Designing a minibinder against ribosomal protein eS24

The binder covered a surface of the small ribosomal subunit protein eS24, from Archaeoglobales, that takes in part of a sheet, an exposed loop and neighboring helices. All structures and outcomes below came from prediction, so real binding may differ.

Target sequence: MELLIEKQRDNPLLKRKEVYFRVKYEDTKVTPSRQEVREKLSGLLNATQDRLVIRWMKPEFGKMEAEGYALIYETPEDMKAVEEDYILKRNFSEESEEGGE

Starting 94-residue binder: GKKIIEIYNFNLFYRDKKGKLQRRRIGKKEDFKKKSPKEVIKELLKKARKVIKEIKKELGGNFEFFLNFEVEENEDYEKEFEKQFEEFKKKYLQ

The predicted pose of the binder on its target:
Amino acid sequence: MELLIEKQRDNPLLKRKEVYFRVKYEDTKVTPSRQEVREKLSGLLNATQDRLVIRWMKPEFGKMEAEGYALIYETPEDMKAVEEDYILKRNFSEESEEGGE
Amino acid sequence: GKKIIEIYNFNLFYRDKKGKLQRRRIGKKEDFKKKSPKEVIKELLKKARKVIKEIKKELGGNFEFFLNFEVEENEDYEKEFEKQFEEFKKKYLQ
């Protein structure tokens, strides 16, 4: 899995960095899980996962690629002040030990 | 997994005089399946203008804000928002 940052924007008012990214998984041919992508983003952007949210991720038809939108907050508290519960649940629910499912 | 078009919230964020983050919900949750992204964004920005006017009066002047548009997995709404918001900003700053 290869992760590319396509666009970064700072939002000082909300104390977050707004990131558009692309995931390429031609090498594995397995669609990566949200958690796998969160881990890769966390490492690439030097941010802890407890303040990182993937807002959405969209597979590109006919390609082993997906587009995504992520938000990195300065603190977990800043994230919780902005994000809706349904987004937090999707990012921090006990998803599993992921491995392509 | 499901791709759904839901406009959960259209929020205006600003910081009050004490520096505390405040949230004003501008759009109510509604079914948008019969409205185009252009129409939806236009209506939401019209409501935002009214809320900004109220907060400006409350704070006694211009203030910094952010309009947070939450639509799951819908690039058309995001592009339309960015397009209309650029015109909105030009009017507000002038």

Each step made swaps in the best binder so far, which I call the baseline. Residues are the binder's unless marked as the target's.

The first step was L21M/E73I/E75A. Strand residue L21 rested on target L14, helical E75 paired with target K58, and loop residue E73 had no lasting partner. This binder was predicted to underperform the baseline. It had no reliable pose, so the loss could not be traced to particular contacts.

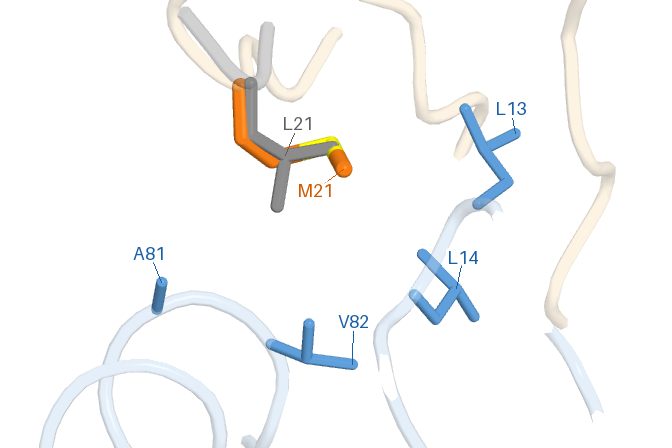
L21M near target L13, L14, A81 and V82, with the old side chain gray, the new one orange and target residues blue. In every panel, a dashed line is a polar contact in that particular model; the text counts only contacts that most of the models share.

Next came R23F/F66W/E72W. Strand residue R23 bonded to the backbone of target A81 and V82 and paired with target E84. F66, also in a strand, lay against target N11 and L14, while loop residue E72 paired with target R90. The computed result was a loss against the baseline. No clear pose emerged, and replacing salt-bridging residues with aromatics may have contributed.

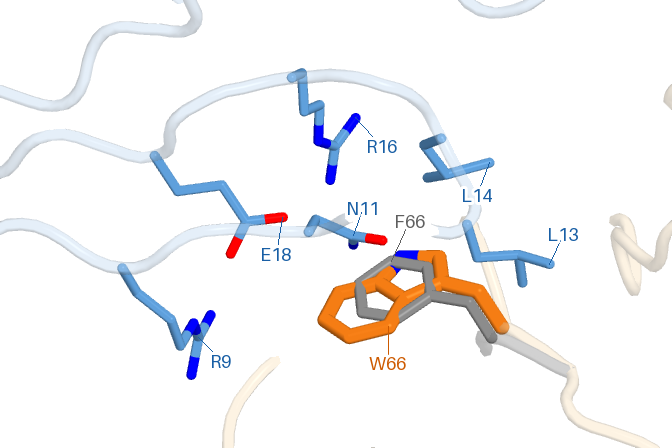
F66W beside target N11, L13 and L14.

F13L/R15V changed the second strand, where F13 sat on target L14 and V82, and R15 touched target L13 and bonded to its backbone. The model suggested that this probably left binding weaker. The pose was uncertain, though both smaller side chains might have covered the hydrophobic loop less well.

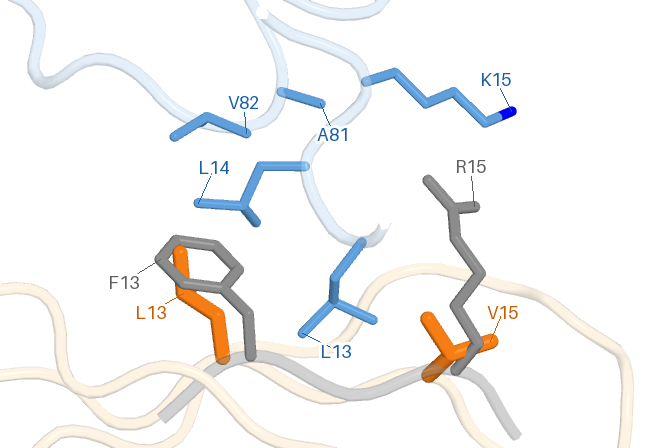
F13L and R15V near target L13, L14 and V82.

Y8D/R15E replaced a first-strand tyrosine lying on target Y86 and that same arginine, which was also close to target K15. Adding these swaps was expected to make binding far tighter, and they entered the baseline. The pose shifted: D8 touched target L14 and formed salt bridges with target R16 and R55, while E15 stayed on target L13 without the backbone bond or the like-charge neighbor. E6 gained a hydrogen bond to target N11, and F66 left target L14. Better charge matching likely helped, though neither swap was tested alone.

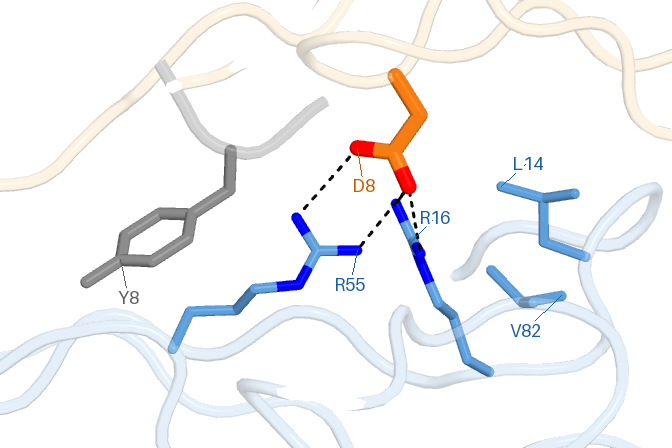
Y8D near target L14, R16 and R55, with the old binder laid onto the new pose.

E72D/E73L altered the loop where E72 now met target W56 and R90, and E73 remained unpartnered. The variant was predicted to perform like the baseline and was not kept. D72 preserved both contacts and L73 only grazed target K58, suggesting that a shorter acid could serve at 72.

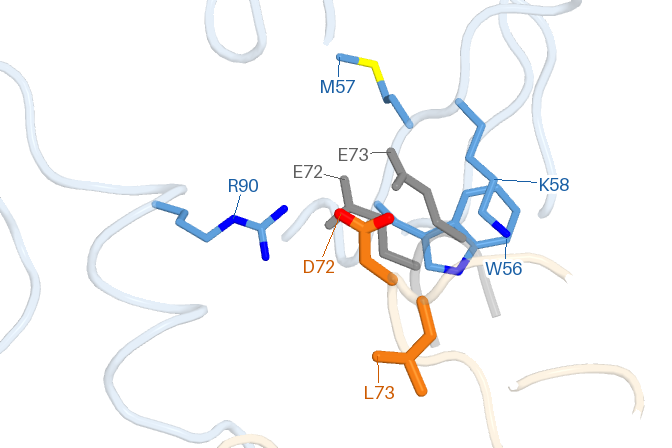
E72D and E73L near target W56, K58 and R90.

R23Q/E72V replaced that glutamate along with R23, by then bonded to the backbone of target V82 and E83. Modelled binding showed a loss relative to the baseline. Q23 merely brushed target A81 and V72 found no stable partner, so either set of lost polar contacts could have been responsible.

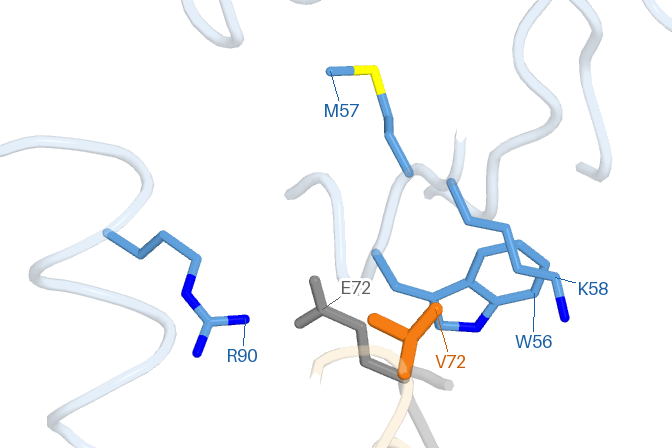
E72V near target W56 and R90.

In F13L/V71L/E72L, F13 had covered target L14 and V82, loop residue V71 had no regular contact, and E72 had met target W56 and R90. By prediction, this probably left the binder holding on far less tightly. No dependable pose remained. Losing the ring and the acid together was a plausible cause.

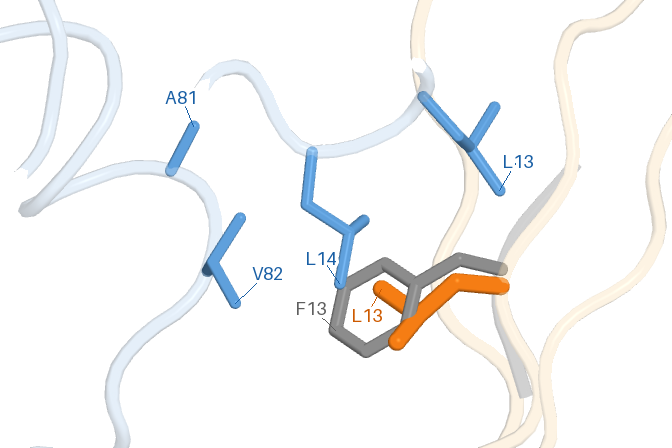
F13L facing target L13, L14 and V82.

F10Y/K29E changed a loop residue that grazed target E84 and a first-helix lysine lying on target Y86, near target R90. These swaps were expected to weaken binding. Y10 leaned more fully on target E84, and E29 kept the tyrosine contact without the like charge, so the contacts did not explain the decline.

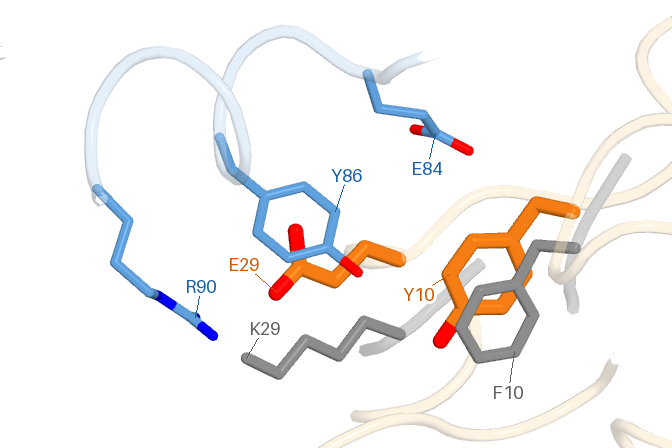
K29E and F10Y near target E84, Y86 and R90.

D8K/F13H replaced the acid bridging target R16 and R55 and the ring on target L14 and V82. This binder fell far short of the baseline in the prediction. Its pose was unresolved, but lysine would likely repel the arginines, and histidine is a more polar partner for leucine and valine.

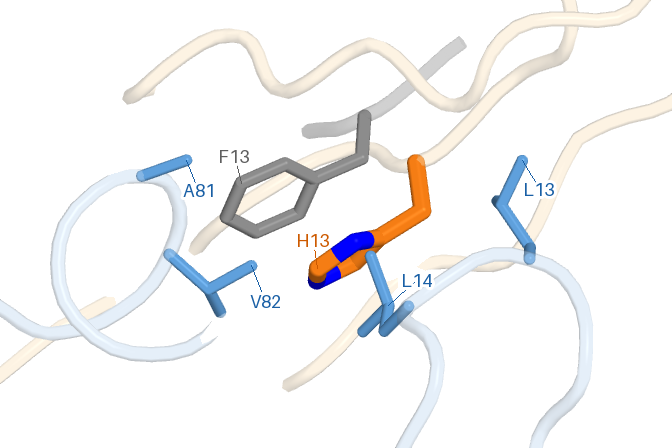
F13H near target L14 and V82, with the variant laid onto the earlier design's pose.

L44A/N68L involved L44, a helix residue with no persistent target contact, and strand residue N68, hydrogen-bonded to target Y69. The computed outcome was a loss against the baseline. L68 packed against that tyrosine instead, and D8 slipped off target L14. The missing bond may have mattered, as may poorer internal packing around A44.

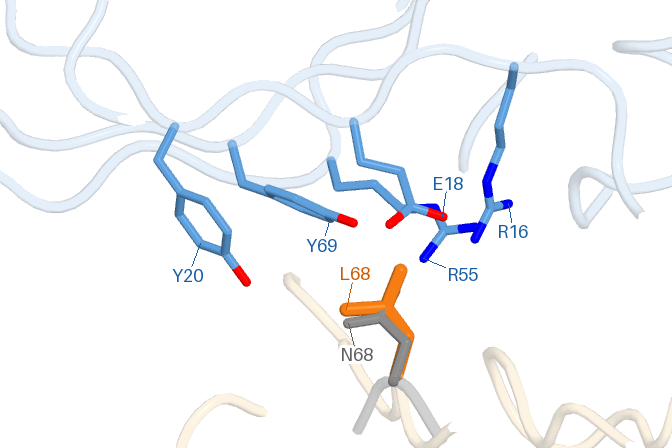
N68L near target Y20, R55 and Y69.

D8N/L21N changed the aspartate between target R16 and R55 and the leucine now resting on target L13 and L14. Predicted binding was probably left far weaker. There was no trustworthy pose. Asparagine lacks both aspartate's charge and leucine's hydrophobicity, and either deficit could have counted.

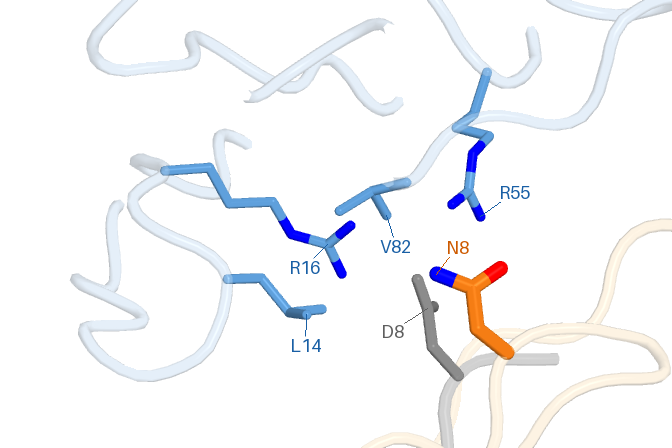
D8N near target L14, R16 and R55.

Then came E6Q/K29R. First-strand E6 bonded to target N11, touched target L14 and sat near target E18, while K29 lay on target Y86. The pair was expected to tighten binding and joined the baseline. Q6 kept the contacts without facing a like charge, which perhaps explained the gain. R29 behaved much as lysine had, still close to target R90.

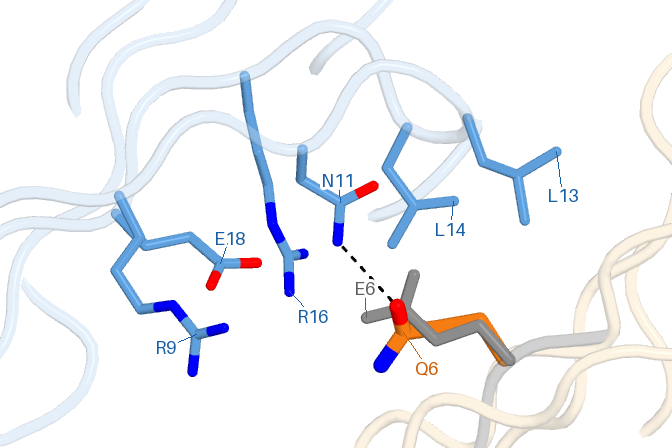
E6Q near target N11, L14 and E18.

V40A/F66E/L67G changed a second-helix residue and two fourth-strand residues, none in steady contact with the target. This binder was predicted to outperform the baseline and replaced it. E66 formed a salt bridge with target R9, the likeliest reason, although A40 and G67 could have acted through the fold.

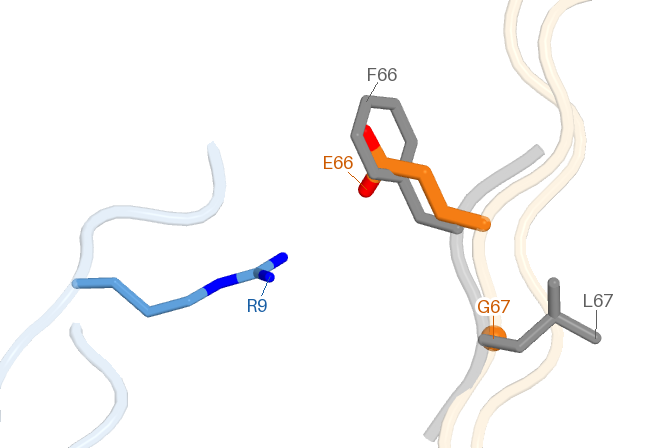
F66E and L67G with target R9.

For Q6E/D8R/G67L, Q6 had met target N11, L13 and L14, D8 had bridged target R16 and R55, and G67 had no partner. The modelled result was a large loss relative to the baseline. R8 paired with target E18 but faced target R9 and R16, and E6 lacked the bond to target N11. Since E6 and L67 had appeared in earlier baselines, the charge reversal was the main suspect.

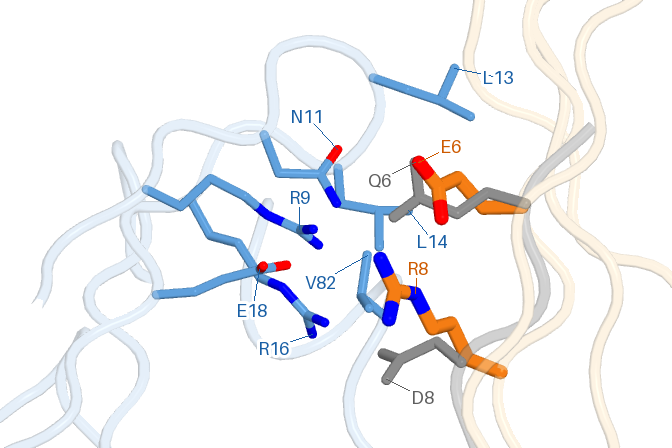
D8R and Q6E near target R9, N11, R16 and E18.

D8V/E70R replaced the same aspartate and loop residue E70, which hydrogen-bonded to target Y20 and W56. The prediction was that binding probably became much weaker. V8 only skimmed target L14 and R16, while R70 kept target Y20 and reached target Y69 but lost the tryptophan bond. Removing acids from this basic surface likely hurt.

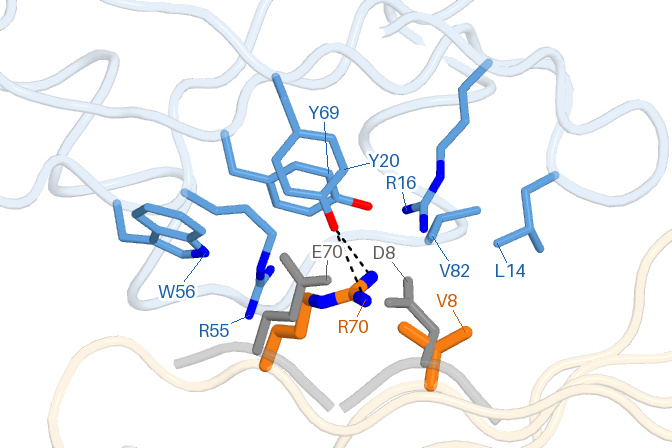
E70R and D8V near target R16, Y20, R55 and W56.

In R25K/R29W/E72Q, strand residue R25 had paired with target E84, R29 had lain on target Y86, and E72 had touched target W56 while bridging target R34 and R90. These swaps were expected to weaken binding greatly. K25 kept its salt bridge, but W29 lost steady contact and Q72 just brushed target Y86, pointing to those two positions as likelier causes.

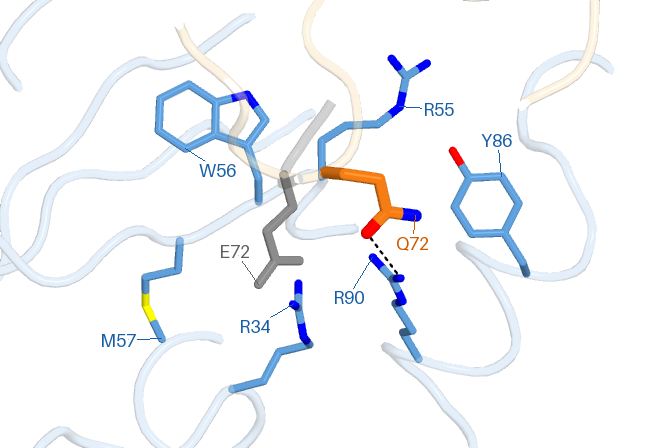
E72Q near target R34, W56, Y86 and R90.

V51I/V71L/E82K changed two helix residues without lasting target contacts, plus V71, which grazed target Y86. The variant beat the baseline in the prediction and was carried forward. L71 lightly touched target K58 and Y86, while I51 and K82 stayed unengaged. R23 regained a salt bridge with target E84 and E72 bonded to the backbone of target M57, so the benefit may have been indirect.

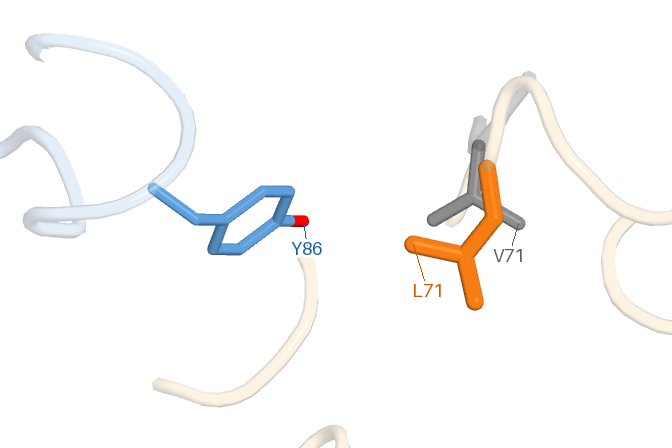
V71L beside target Y86.

Q6Y/E66F replaced the glutamine on target N11 and L13 and the glutamate paired with target R9. Computed binding showed a loss against the baseline. Y6 rested on target L14 without the hydrogen bond, and F66 had no stable partner. The aromatics apparently failed to make up for those polar contacts.

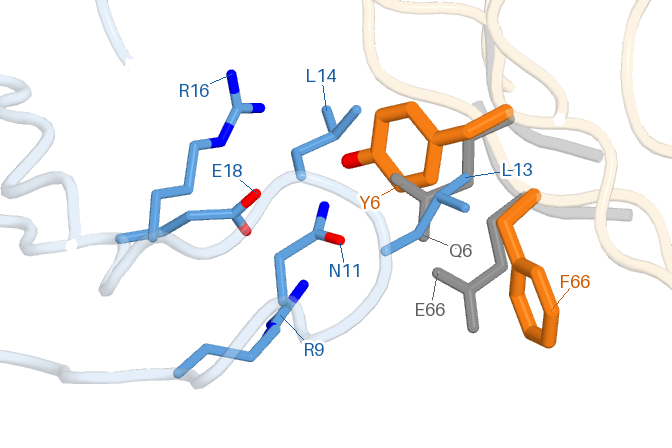
Q6Y and E66F near target R9, N11 and L14.

The best design therefore carried E6Q/Y8D/R15E/K29R/V40A/V51I/F66E/L67G/V71L/E82K. It was predicted to bind far better than the start, with a confidently modelled interface.

Final binder: GKKIIQIDNFNLFYEDKKGKLQRRRIGKREDFKKKSPKEAIKELLKKARKIIKEIKKELGGNFEFEGNFELEENEDYEKEFKKQFEEFKKKYLQ

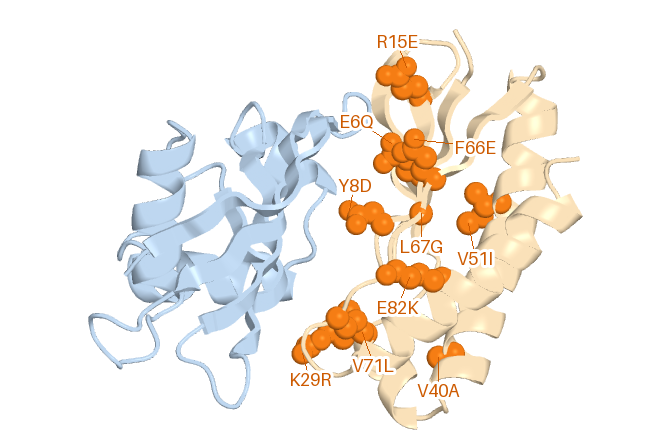
The whole final complex, target pale blue and binder pale orange, with side chains that differ from the start as orange spheres.

For this target, the predictions favored acids facing its arginines: D8 for target R16 and R55, E66 for target R9, and E72 for target R34 and R90, with aspartate apparently tolerated at 72. They also favored hydrophobic F13 and L21 over target L13, L14 and V82, neutral Q6 at target N11, and E70 bonding to target Y20 and W56. Positive charge belonged at 23 and 25, opposite target E84, while R29 covered target Y86.

The predictions argued against neutral or basic residues at 8, uncharged ones at 72, and smaller or polar replacements at 13 and 21. Because swaps always came in groups, those preferences remain inferences about each position.